Target, ribosome maturation factor RimM from a Bacillota bacterium: MNYYRIGRIMKPHGIRGAFKVFVETDFPQRFKDDKVITLEHKGERKDFPLEDVKFLNGGVVVLKVTGIESPEEATLYKNASLVIPEEELFPLDEDMFYEHELIGCRVLDGEKEIGSLKEIFFNGGTDVYVVESSEGKEIMIPAVKAFIKEINTDERTICVELIEGMME

Starting design, an 87-residue minibinder: SFEPTPKEKRIIELRKITIRFFSELIKELKAEGESEKVILWLNAVSIPIQFMPEKKAIKELKRIAKLYPDSPAVKRLRKDIAEFEKQ

This is the structural model for those sequences.
């Protein structure tokens, strides 16, 4: 079975055994849905249940897992590889039920259809809706009331109010 | 601490360029009285850009830079990207 490195453990974070991860994957949002994290260290792999994820400035992700409960324990994994098996590179659709309710919705700015919701980026604070236009452009819209005016899952539409320049 | 690999050094460099650009641009725009909605947008998108693949991140940085052509932050960004791409 092939494993792929998606990050590296940097250092402990806080007093409960959380740790900072230098992210190396093209799909960092996977951490919002992952149930288990695999660390590879000194030639051995161990699985840990994932409890919490925070996306911080500087390209850093903070993970809290079950079974690493102190800064001392987290330090044992400094420079360990965060890895996934090949079959887990793309999570199954059933594990993303809430995203499936919103993904693919038509996004409207007033009467203008600007594209469809492709992805929701979770950043620990304000989420970002990534909308893909028919021309393949990606429009990043903060998921807050200043921009998101209505979500209608029955009609599969999301109404937004953009500012000038967001679509360029 | 552990020395980053060449790949990690390159990722770190682009993230530093991105962080500095948004920090400087937002500071400039706040001083000019820019709307809270624009500041909120720029703050929100600065983080997902840091997680993008290199080519996509640079494309997004250049797109935002076009909105503020006279900004000192944009002038610095263009210099930083040009130097970064030569490596």
């Amino acid at each position: 079975m092939n494993y792929y490195r998606i990050g590296r453990i940097m250092k402990p974070h806080g007093i409960r055994g959380a740790f900072k991860v230098f992210v190396e994957t093209d799909f960092p949002q996977r951490f919002k849905d992952d149930k288990v994290i695999t660390l590879e260290h000194k030639g051995e792999r161990k699985d840990f249940p994932l409890e919490d994820v925070k996306f911080l400035n500087g390209g850093v992700v903070v993970l809290k897992v079950t079974g690493i409960e102190s800064p001392e324990e987290a330090t044992l994994y400094k420079n360990a590889s965060l890895v996934i098996p090949e079959e887990e590179l793309f999570p199954l659709d059933e594990d993303m039920f809430y995203e499936h309710e919103l993904i693919g919705c038509r996004v409207l700015d007033g009467e203008k259809e600007i594209g469809s919701l492709k992805e929701i980026f979770f950043n620990g604070g304000t989420d970002v809706y990534v909308v893909e236009s028919s021309e393949g452009k990606e429009i990043m819209i903060p998921a807050v009331k200043a921009f998101i005016k209505e979500i209608n899952t029955d009609e599969r539409t999301i109404c937004v109010e953009l500012i000038e320049g967001m679509m360029e | 601490s552990f020395e980053p690999t060449p790949k990690e050094k390159r990722i770190i460099e682009l993230r530093k360029i991105t962080i500095r650009f948004f920090s400087e641009l937002i500071k400039e725009l706040k001083a000019e009285g820019e709307s809270e909605k624009v500041i909120l947008w720029l703050n929100a998108v600065s983080i997902p850009i840091q997680f993008m693949p290199e080519k996509k991140a640079i494309k997004e940085l250049k797109r935002i830079a076009k909105l503020y052509p006279d900004s000192p932050a944009v002038k610095r960004l263009r210099k930083d990207i040009a130097e970064f791409e030569k490596q």

The site centres on target strands carrying Phe121, Val128, Met140 and Pro142, flanked by loops bearing Phe147, Ile163 and Met166 and edged with glutamates. The binder lays its second helix across this surface, with the third alongside, while the first reaches toward target Phe22. Every structure and outcome here is computed, and no binding has been measured.

## Mutant 1: Ala44Leu

Adding Ala44Leu to the binder should make binding weaker than that of the baseline, the best design so far. Binder Ala44, in the second helix, sits against target Pro142, and with leucine there is no reliable docked arrangement. The space probably suits only a small side chain.

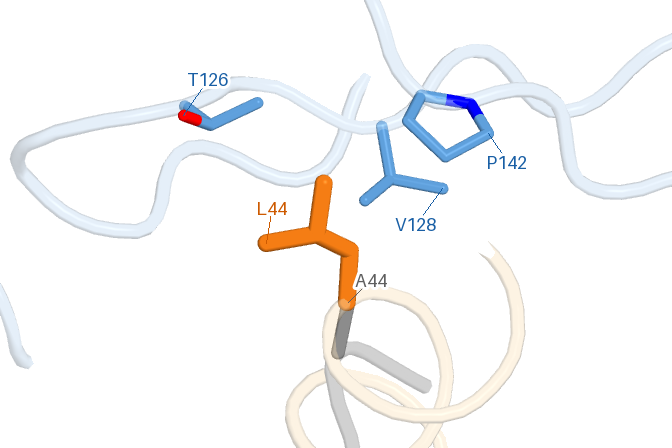
Ala44Leu near target Thr126, Val128 and Pro142, with the old side chain gray, the new one orange and target residues blue. In every panel, a dashed line is a polar contact in that particular model; the description keeps to bonds found in a majority of the models.

## Mutant 2: Lys7Arg

In this model, Lys7Arg appears to leave the binder no better or worse at binding. Lys7, in the first helix, has no lasting contact, whereas arginine hydrogen-bonds to the backbone of target Glu24. This peripheral bond seems to add little, and we keep lysine.

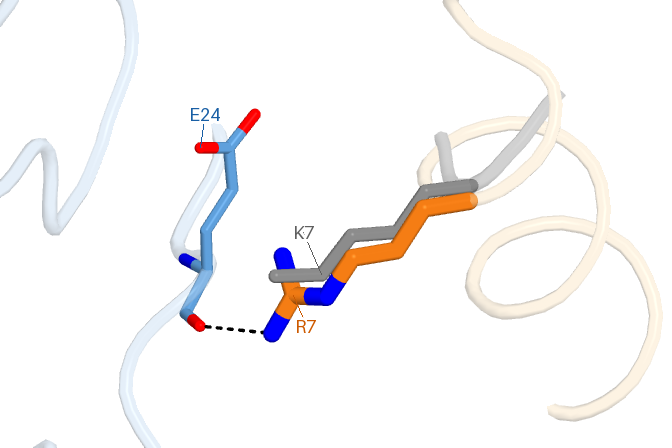
Lys7Arg beside target Glu24.

## Mutant 3: Phe51Ile

The predicted interface with Phe51Ile is likely on a par with the baseline's. At the end of the second helix, the ring touches target Val23, Pro28, Phe55, Gly59, Val61 and Phe121. Isoleucine keeps only Phe121 and adds Asp26, suggesting that much of the ring's reach is dispensable. The baseline stands.

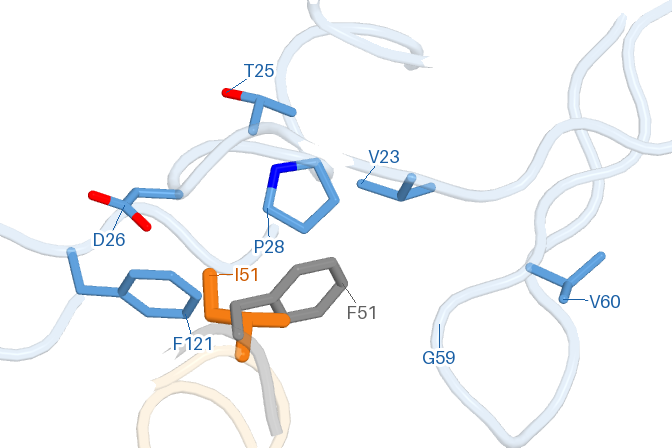
Phe51Ile among target residues including Val23, Asp26, Pro28 and Phe121.

## Mutant 4: Ile11Ser + Trp41Ile

Introducing Ile11Ser + Trp41Ile should make binding much weaker, and the mutant finds no convincing pose. Binder Ile11 rests on target Phe22. Trp41, in the second helix, lies against target Pro142, Phe147, Ile163 and Met166 and hydrogen-bonds to the Met140 backbone. Isoleucine can supply neither that broad surface nor a side-chain hydrogen bond, which makes it the likelier cause, though the pair cannot be separated.

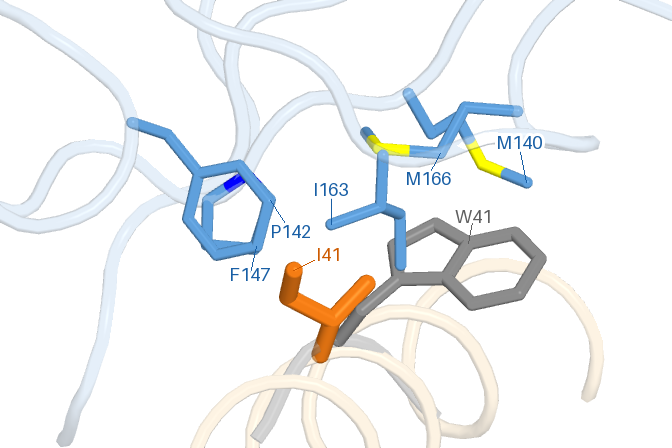
Trp41Ile laid onto the earlier pose, with target Met140, Pro142, Phe147, Ile163 and Met166.

## Mutant 5: Val45Ala + Arg63Val

Val45Ala + Arg63Val appears to leave the modelled binder worse at binding, again without a dependable pose. Binder Val45 covers target Met140, while Arg63, in the third helix, hydrogen-bonds to the backbone of target Gly165 and Met166. One replacement trims nonpolar surface and the other removes a hydrogen-bond donor, so either could be responsible.

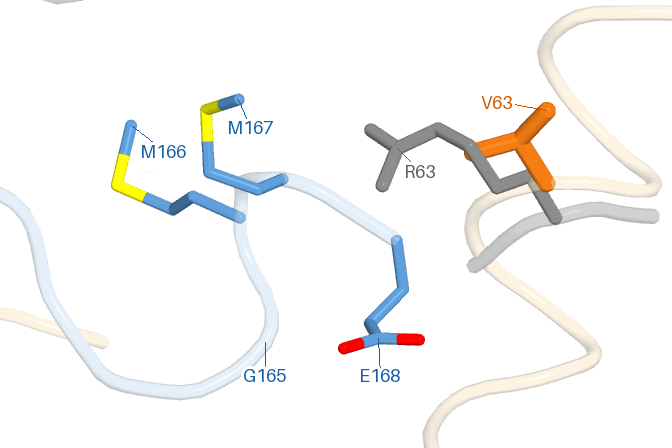
Arg63Val near target Gly165, Met166, Met167 and Glu168.

## Mutant 6: Glu60His

With Glu60His, the computed interface is likely better than the baseline's. Glu60, in the third helix, touches target Met140; histidine keeps that contact and adds target Glu138. Binder Arg63 also gains a hydrogen bond to the Glu138 backbone, and Ile47 meets target Phe121. Removing a negative charge beside an acidic surface plausibly helps. This becomes the baseline.

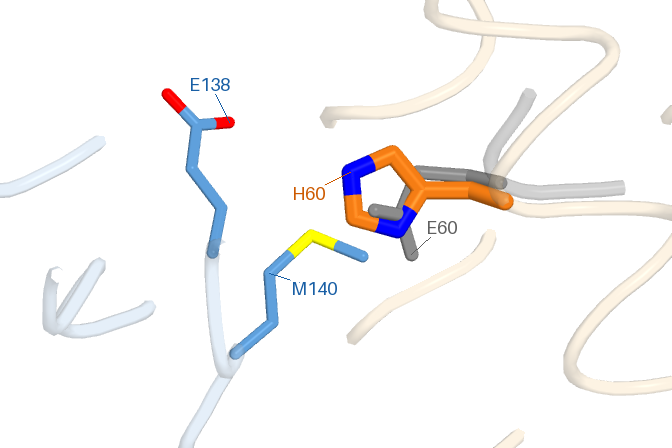
Glu60His beside target Glu138 and Met140.

## Mutant 7: Lys37Glu

Adding Lys37Glu is expected to make binding far weaker. Binder Lys37, early in the second helix, forms a salt bridge with target Glu161, hydrogen-bonds to the backbone of Ala146 and Glu161, and lies along Phe147 and Ile163. Glutamate retains only the Phe147 contact. It cannot donate those bonds, and its charge probably repels Glu161.

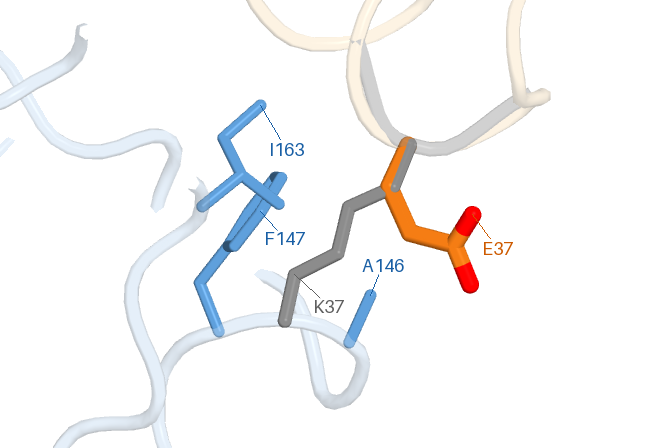
Lys37Glu with target Ala146, Phe147 and Ile163, the old binder laid onto the new pose.

## Mutant 8: Lys37Ser

In the model, Lys37Ser appears to leave the binder much worse at binding, with no settled pose. Serine is neutral, so repulsion cannot be the whole explanation at this position. It is presumably too short to reach the lysine's partners.

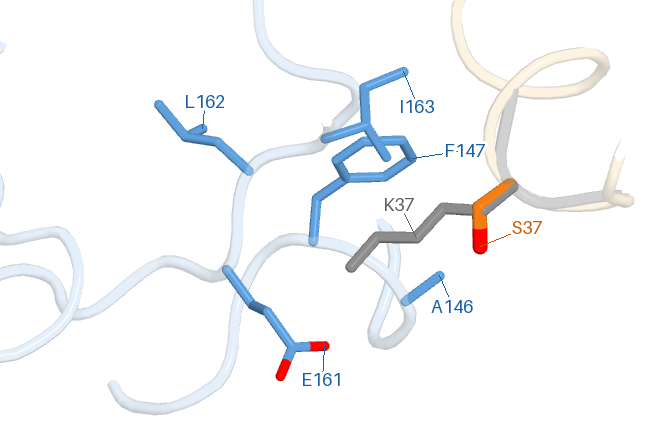
Lys37Ser laid onto the earlier pose, near target Ala146, Phe147, Glu161 and Ile163.

## Mutant 9: Lys37Trp

The predicted interface with Lys37Trp is likely far worse than the baseline's, and docking is again uncertain. Tryptophan offers ample nonpolar surface but no charge. Together, these replacements suggest that the pocket needs a slender chain with a positive tip, so lysine stays.

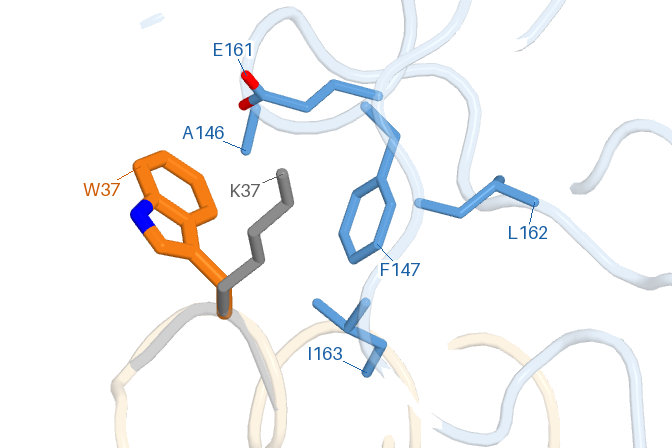
Lys37Trp laid onto the earlier pose, near target Ala146, Phe147, Glu161 and Ile163.

## Mutant 10: Lys7Glu + Ile47Ala

Making Lys7Glu + Ile47Ala should tighten binding. Neither side chain at binder position 7 holds a steady contact. In the second helix, Ile47 touches target Phe121 and Asn123, and alanine keeps only Phe121. The contacts do not explain the gain, and neither replacement can be credited alone. Both enter the baseline.

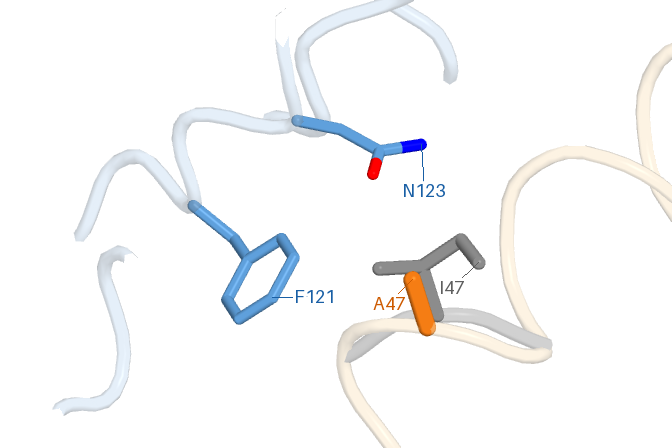
Ile47Ala with target Phe121 and Asn123, the old binder laid onto the new pose.

## Mutant 11: Arg63Gly

Arg63Gly appears to leave the binder worse at binding in the model. Arginine here hydrogen-bonds to the backbone of target Glu138 and Glu168, whereas glycine merely grazes Glu168. Losing those bonds would fit the earlier mutant containing Arg63Val too, and glycine may also loosen the helix. We keep arginine.

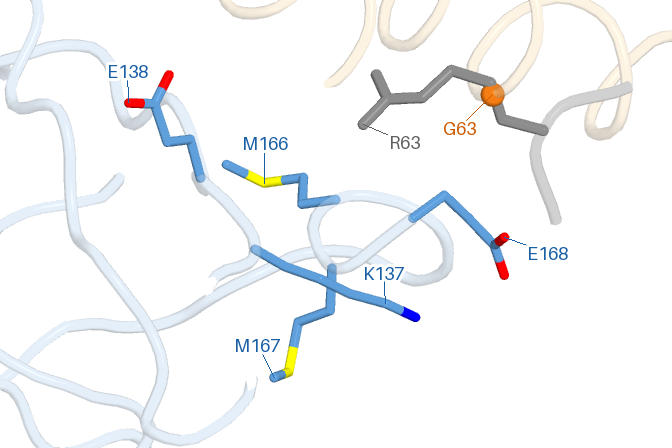
Arg63Gly near target Lys137, Glu138, Met166 and Glu168.

## Mutant 12: Arg15Asn

For Arg15Asn, the computed interface is likely equal to the baseline's. Arg15, in the first helix, hydrogen-bonds to the backbone of target Val23 and Gly59, while the shorter asparagine has no regular partner. These bonds seem to contribute little, and the baseline is unchanged.

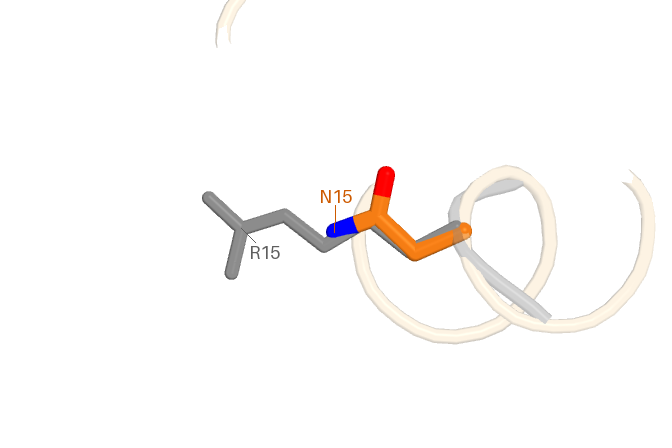
Arg15Asn, the old binder laid onto the new pose, with no target residue close enough to draw.

## Mutant 13: Ser1Ile + Ile19Thr

Adding Ser1Ile + Ile19Thr should make little difference to binding. The binder's previously unengaged N-terminal residue now touches target Lys11, and position 19 trades a glancing contact with target Gly58 for one with Asn57. Both seem too marginal to matter, and neither is carried forward.

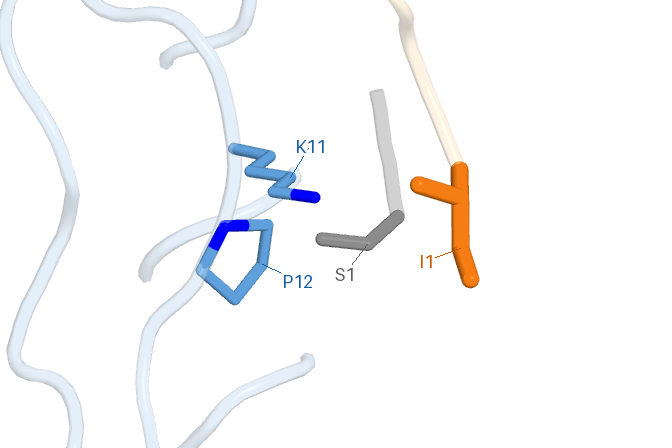
Ser1Ile beside target Lys11 and Pro12.

## Mutant 14: Val45Gln

In this model, Val45Gln appears to leave the binder worse at binding. Glutamine keeps valine's contact with target Met140 and adds a hydrogen bond to its backbone. However, binder Trp41 loses its own bond to that backbone, along with its contacts to target Pro142 and Ile163. The new bond seems to come at the expense of a more valuable neighbour, so valine remains.

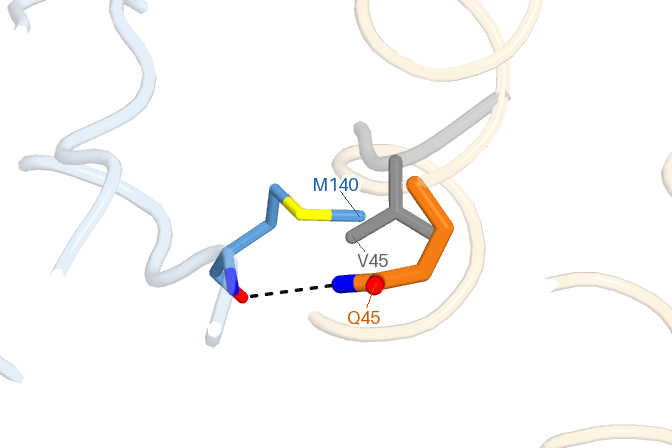
Val45Gln against target Met140.

## Mutant 15: Met52Arg

The predicted interface with Met52Arg is likely better than the baseline's. Met52, in the loop after the second helix, leans on target Met140. Arginine preserves that contact and adds salt bridges to target Glu119 and Glu138. Its long stem and charged tip appear well matched to a nonpolar patch with an acidic rim, and it is kept.

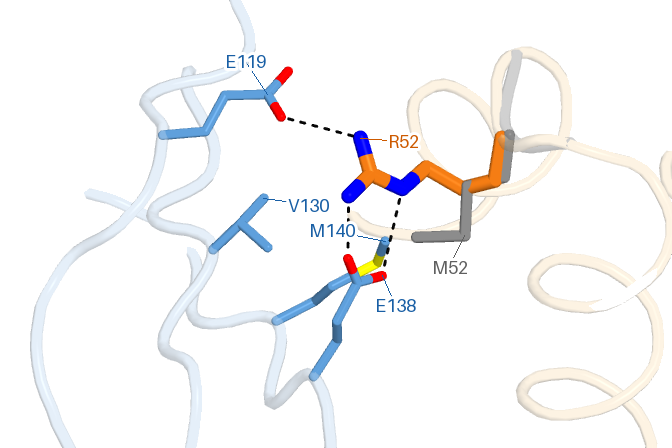
Met52Arg with target Glu119, Val130, Glu138 and Met140, the old binder laid onto the new pose.

## The resulting design

The best design carries Lys7Glu + Ile47Ala + Met52Arg + Glu60His. It is predicted to bind far better than the start, with a confidently modelled interface.

Final sequence: SFEPTPEEKRIIELRKITIRFFSELIKELKAEGESEKVILWLNAVSAPIQFRPEKKAIKHLKRIAKLYPDSPAVKRLRKDIAEFEKQ

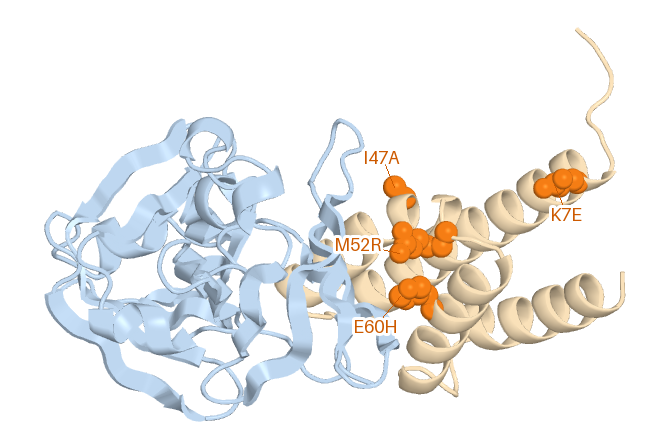
The final complex, with the target pale blue, the binder pale orange and side chains that differ from the start as orange spheres.

## What this target wants

The predictions favor a nonpolar second helix laid over target Phe121, Met140, Pro142, Phe147 and Ile163. Binder Trp41 supplies a broad ring and a hydrogen bond, Ala44 stays small, Val45 stays compact and nonpolar, and Pro48 and Ile49 help cover Met140. Alanine suffices at 47, and isoleucine is tolerated at 51.

Around that core, they favor positive or hydrogen-bonding binder side chains: Lys37 at target Glu161, Arg52 between Glu119 and Glu138, His60 at Glu138, and Arg63 reaching the target backbone. They argue against replacing Lys37, adding bulk at 44, disturbing Trp41, shortening Arg63 or facing the acidic rim with glutamate. Extra contacts from the first helix appear to offer little.